# Engineering a nanobody against a bacterial uracil DNA glycosylase superfamily protein

Target, a bacterial protein of the uracil DNA glycosylase superfamily: MKTIEEKENELFTLWESEFEKNGDSGFCRDGLIFNGALYNEDQNRHSGNQEEIWSKAKRKIVFFMKEANDNEGEDYREWWLYARTGKMFFRMIYSWLNGLTIVGPDSRIPSMIAELDKSIPLCIVNAKKKSGGSFANYNEIYDHVNRYKDFLRQQLDIYSPNIIVCGGSRKMADIAKALYGDVIDFVKMEGSNWIWYSVEKKLILIDSYHPSAPGITNEEKYDTLIEHFQKFLRLNKFDL

Starting nanobody (both chains are numbered sequentially): EVQLVESGGGLVQAGGSLRLSCVASGIPISLLPLAWYRQPPGNERDWVATIVAKNTFYADSVKGRFTVSRDNAKNTLYLQMNSLEPEDTATYYCWDALFHIWGQGTLVTVSS

The predicted pose of the binder on its target:
């Protein structure tokens, strides 16, 4: 049986070939983060148990983002562990990851933990595999998604997610809905503009702030997302 | 295979103390976000406390009286329960937040 990494690499090889055919360049691989450097301090940044943990994890959480910034041709499955852990973007993702993993329907909402816990697997998927600048061009992102949507859908299928956190306004949630549009008719959670779900697929989409969104505190970004998720848990639509 | 096994329950007088243990097997306990839950007789399970890495969180009803901790060398999660009240009478379960595995439970009875 193929590992997640083998499936990712096979898909990316085909996708990179289609990039070249279309005149695109600078393909950035992403997905399930290699956690070897978090455990195996001695030498090996790659090897780890992220796939074993992922396969058994009750809540398979994917962060679905627009694009990488300013770093063409990188493999973000490795790079994120070393270069960017201190930035607001990643601290917000770690906070959401920790909160989404541990909150229960009747538990107190946990305080923010803005650091990557070695035990919790991290999966980040950019909709556009070519890096962009610091200001998003959503027409360009939509064009890339439309061109490569079958690849992007296949990538998401590798992970079999329960939760997709769409970071970057309604636009990212609309993209995620469209990627599943022929197989899922998402239901909007009553009383929330944040959550859409499918009982059949045991999948929710969370329409969240961009991690670096200005004009709102990190605590408010965190609390709001976890509160909406906890509300969904209380509905008990499926086991999460 | 990950398994969780609780122990340390028993009968204690109000005002007393107990320490519960939860031994994990199949994975280092340092790799698990862990919680204690309790189920009072005839009632639903209630959340008690959670530990993720070095961070701990408590239900309001036990805050200041209970302490969750772990010993990585013994692969064991602890719940130190002080100033016990009859309302703390329950079966106590440990639970991991990643795999949603429950232990079998350990009964705590607090007599008035």

Every structure and binding outcome here is predicted, not measured.

## The hydrophobic patch around target I102

The first candidate carries A97F in CDR3, where the alanine touches target I102. It comes out far ahead of the starting nanobody in the prediction and becomes the running best. F97 meets the same isoleucine, and its ring probably buries nonpolar surface that a methyl group leaves exposed.

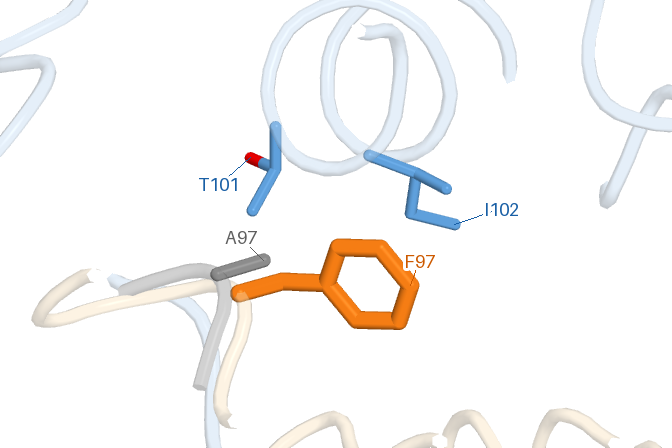
A97F beside target T101 and I102, with the old side chain in gray, the new one in orange and target residues in blue. In every panel, a dashed line is a polar contact in that particular model; the text follows the consensus of the predictions, so the two can differ.

Next comes I29T/V52L. In CDR1, I29 has no consistent partner, while V52 in CDR2 touches target I102, I113 and D117. The pair is predicted to strengthen binding and is carried forward. T29 reaches target I53, and L52 lies against target N98, I113 and D117. Either replacement could supply the gain.

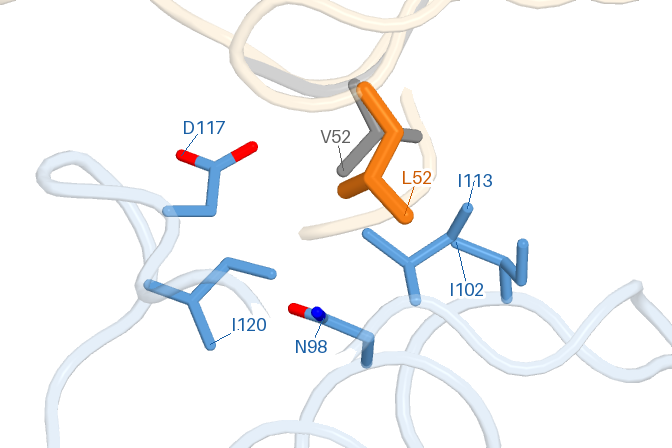
V52L among target N98, I102, I113, D117 and I120.

## CDR1 and the target helix around I53

P28S/L98W alters a CDR1 proline resting on target N49 and E52, and a CDR3 leucine that touches target S119 and I120 and shares a backbone hydrogen bond with target K58. The modelled interaction gets weaker than in the running best. S28 only grazes target N49. W98 keeps the backbone bond and adds a hydrogen bond to target I53, but binder F99 loses target I53 and A57. The indole may crowd its neighbor, though the serine could also be responsible.

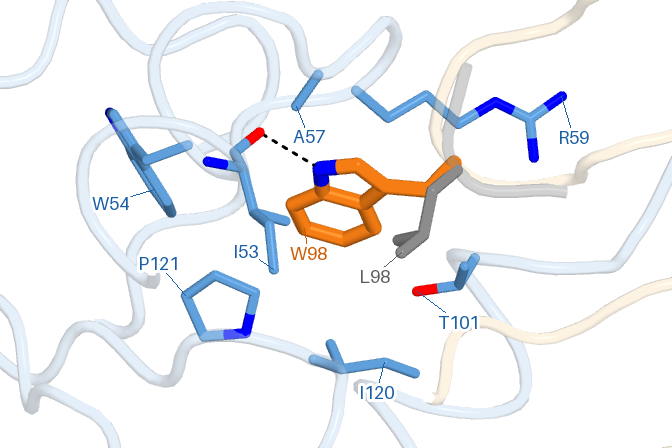
L98W with target I53, W54, A57, R59, T101, I120 and P121.

P28E/P33V replaces the same proline and another in CDR1 that touches target I120. Predicted binding is about unchanged, so the running best stays. V33 preserves the contact with target I120, while E28 finds no lasting partner. This suggests that the contacts of P28 are dispensable.

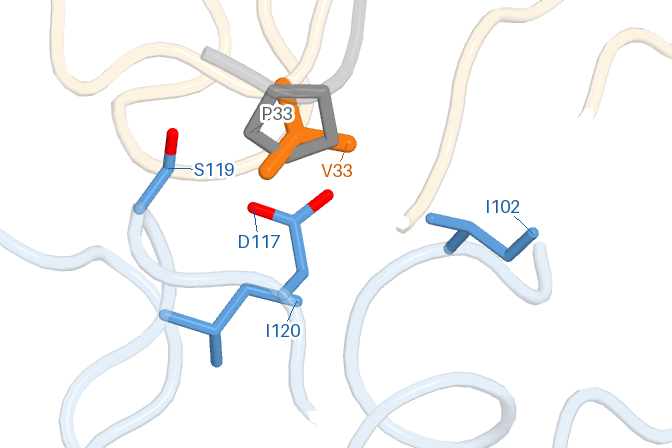
P33V near target I102, D117, S119 and I120.

In P28Y/F97T, the proline beside target N49 and E52 changes along with the ring on target I102. This candidate falls behind in the prediction. Y28 retains target E52 and T97 retains target I102, but threonine offers much less nonpolar surface, a plausible cost that the pair does not isolate.

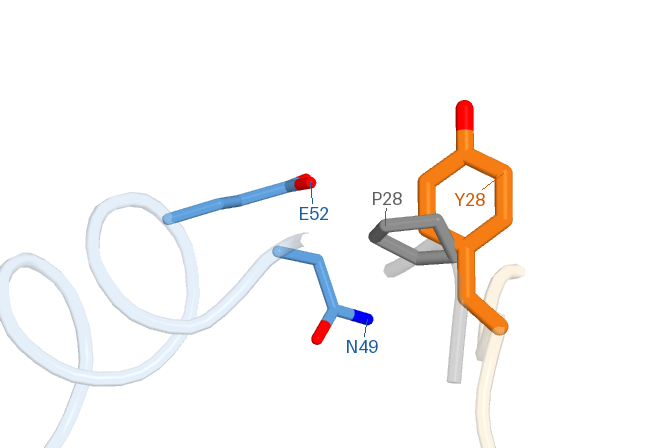
P28Y beside target N49 and E52.

## Binder position 52 and the flanking loops

P33M/L52E changes the proline on target I120 and the leucine against target N98, I113 and D117. It is predicted to destabilize the complex severely, and no reliable binding arrangement emerges. Glutamate would place a negative charge near target D117, although the longer methionine might also fit poorly.

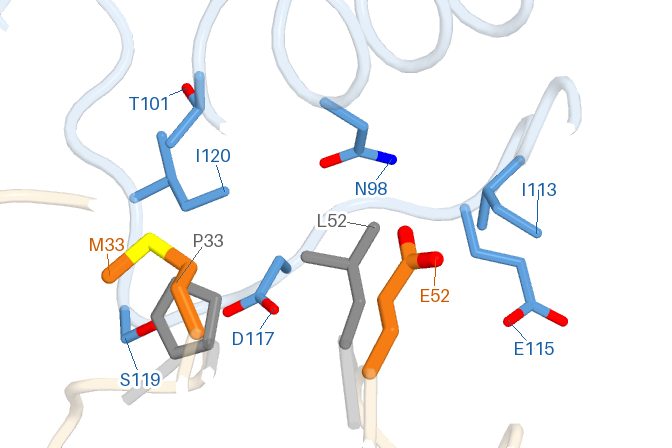
L52E and P33M laid onto the earlier design's pose, with target N98, T101, I113, D117 and I120.

L52Y/F97E replaces that leucine and the phenylalanine on target I102. Again the prediction puts the candidate far behind, without a dependable placement on the target. Burying a carboxylate against isoleucine would cost it its water with little in return.

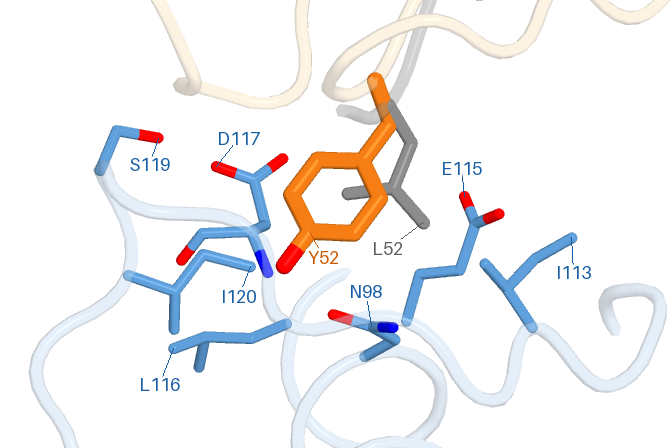
L52Y laid onto the earlier design's pose, near target N98, I113, D117 and I120.

L52Y/F99W pairs the same tyrosine with a replacement in CDR3, where F99 lies across target I53, K56 and A57. The modelled interaction gets much weaker. Y52 hydrogen-bonds to target N98 and touches target I102, I113, D117 and I120, but W99 keeps only target K56. Extra contacts in one place evidently need not improve the whole. Since Y52 can be placed here, F97E is the likelier reason the previous candidate could not be.

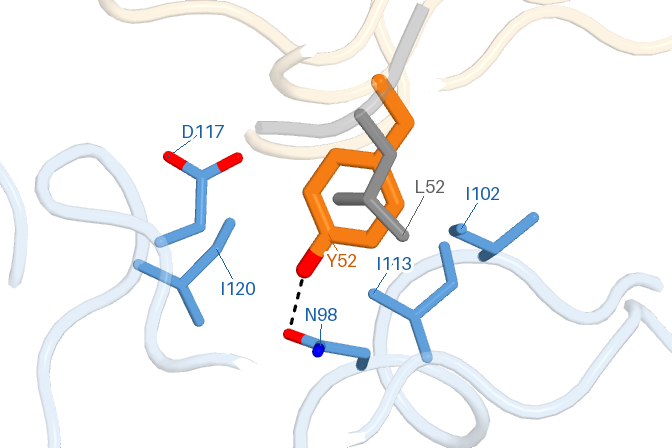
L52Y among target N98, I102, I113, D117 and I120.

## The helix face and the S119 loop of the target

I27Y/F99I changes a CDR1 residue with no regular target contact and the ring spanning target I53, K56 and A57. It is predicted to weaken binding greatly. Y27 also lacks a partner, and I99, like W99, holds only target K56. Phenylalanine may fit this helix in a way that neither a branched chain nor a larger ring can, although both were tested alongside other replacements.

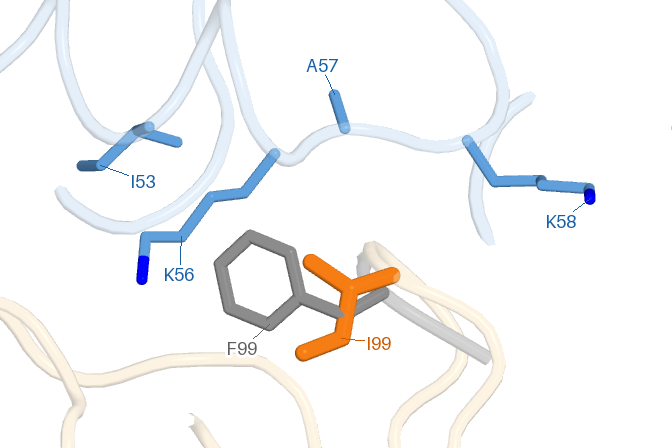
F99I beside target I53, K56, A57 and K58.

L31W/P33D acts within CDR1. L31 touches target K118 and hydrogen-bonds through the backbone to target S119, while P33 rests on target I120. The candidate comes out far behind in the prediction, with no trustworthy docking. Aspartate beside a nonpolar side chain and the bulk of tryptophan are both possible causes.

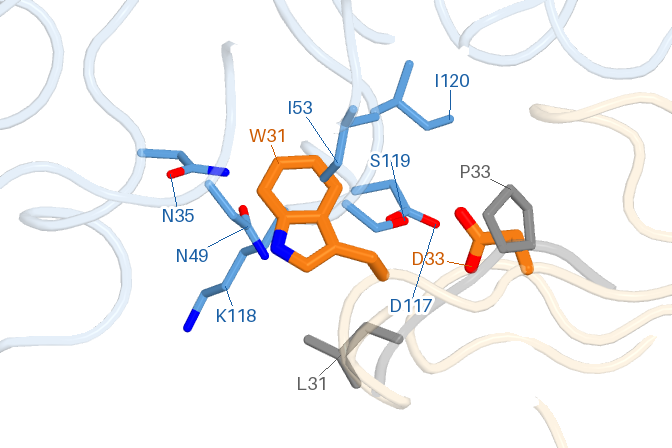
L31W and P33D laid onto the earlier design's pose, with target I53, D117, K118, S119 and I120.

## CDR3 against target K58 and I102

H100Q replaces the histidine lying against target K58. The modelled interaction holds about level, and the replacement is not kept. Glutamine makes the same contact, so the histidine ring appears unnecessary.

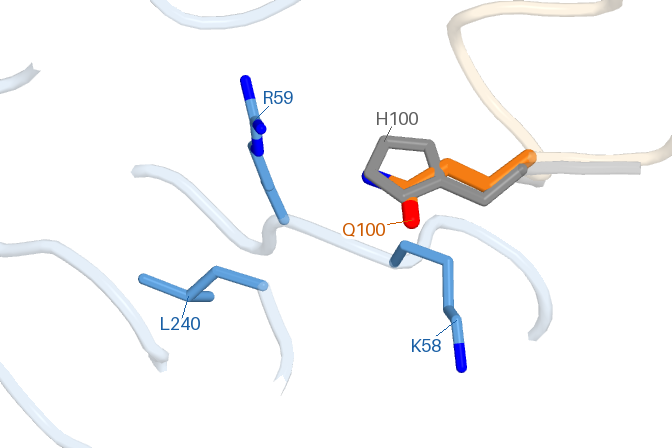
H100Q near target K58, R59 and L240.

F97V changes only the residue on target I102. It is predicted to weaken binding. Valine touches target T101 instead, and binder P33 and L52 lose target I120 and I113, respectively. Because valine is also nonpolar, this position seems to need size as well as hydrophobicity.

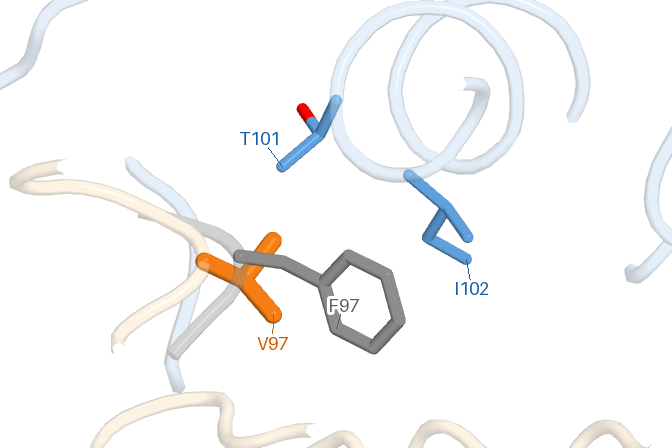
F97V beside target T101 and I102.

N55G/F97R combines a replacement of that ring with one in CDR2, where N55 touches target I113 and hydrogen-bonds to target E115. The modelled interaction gets far weaker, and the nanobody cannot be placed with confidence. Arginine is large but brings charge to a nonpolar site, while glycine removes the side chain at 55 entirely. Both could contribute.

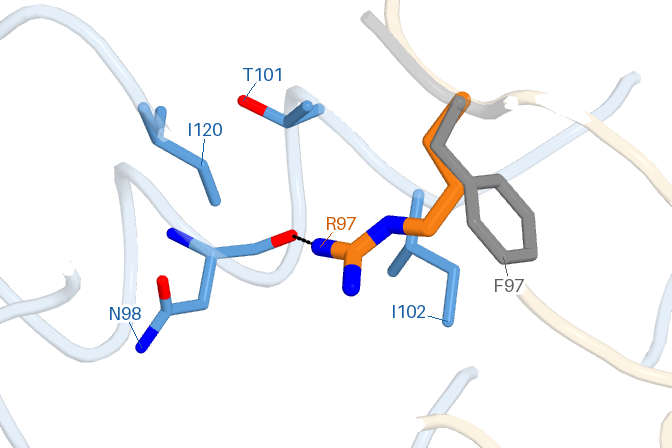
F97R with target N98, T101, I102 and I120.

With F97S/H100R, the residues on target I102 and K58 change together. The prediction is strong destabilization, with no credible binding geometry. Serine would probably leave the isoleucine uncovered, and arginine could be repelled by target K58 and R59.

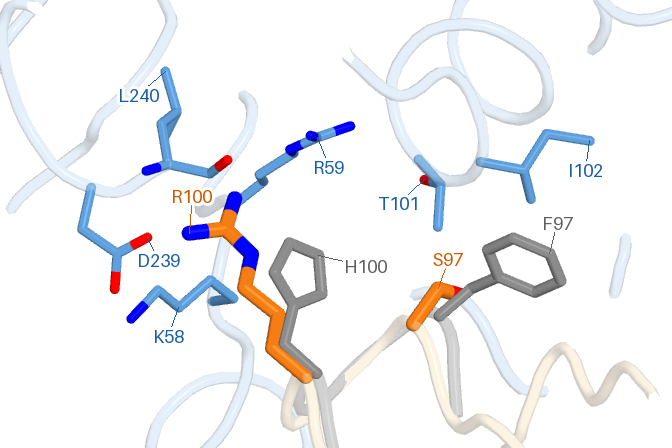
H100R and F97S laid onto the earlier design's pose, with target K58, R59, T101 and I102.

L32S/F97W alters a CDR1 leucine that just brushes target S119 and the phenylalanine on target I102. This candidate is predicted to stabilize the complex and becomes the running best. S32 remains marginal, whereas W97 spreads across target T101, I102, V103 and G104. Binder P33 and T50 also reach target I102, though binder A53 and N55 lose their hydrogen bonds to target D117 and E115. The broader ring is the likely source of the gain, but it is not tested alone.

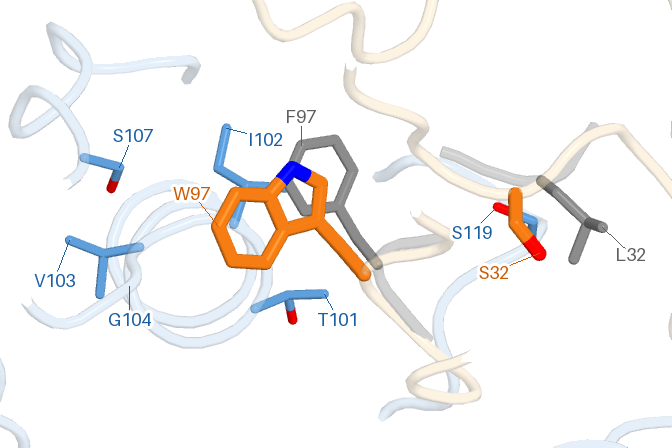
F97W and L32S with target T101, I102, V103, G104, S107 and S119.

## The assembled interface

The best design overall carries I29T/L32S/V52L/A97W. It comes out far ahead of the start in the prediction, with a confidently modelled interface.

Its sequence: EVQLVESGGGLVQAGGSLRLSCVASGIPTSLSPLAWYRQPPGNERDWVATILAKNTFYADSVKGRFTVSRDNAKNTLYLQMNSLEPEDTATYYCWDWLFHIWGQGTLVTVSS

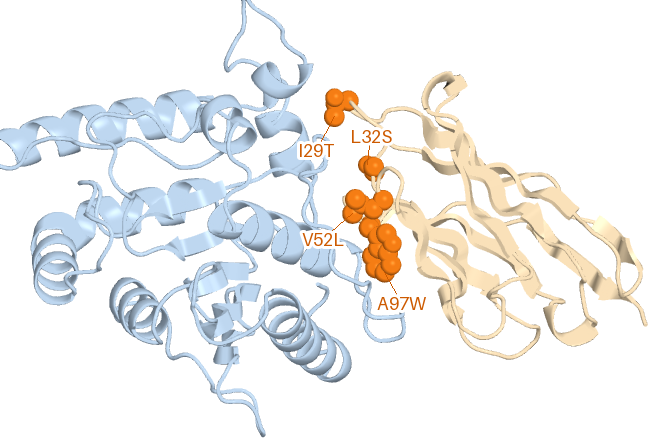
The final complex, with the target in pale blue, the binder in pale orange and side chains that differ from the start as orange spheres.

## What this target wants from a binder

The predictions favor a large aromatic residue at binder position 97, covering target I102 with support from binder P33, T50, L52 and F57. At 52 they favor leucine, and at 33 a compact nonpolar residue, proline or valine, against target I120.

Along the target helix, the favored arrangement has binder T29 on target I53, binder F99 across target I53, K56 and A57, and binder L98 forming a backbone hydrogen bond with target K58. Binder L31 makes another with target S119, and framework W47 and D60 meet target R108, the latter through a salt bridge. Binder positions 28 and 100 appear more tolerant, with glutamine serving as well as histidine at 100.

The predictions argue against small or charged residues at 97, acidic residues at 33 or 52, and arginine at 100. They also disfavor replacing F99 or adding bulk at 31, 52 or 98. Most of these cautions rest on paired replacements, so the cost of each one alone remains uncertain.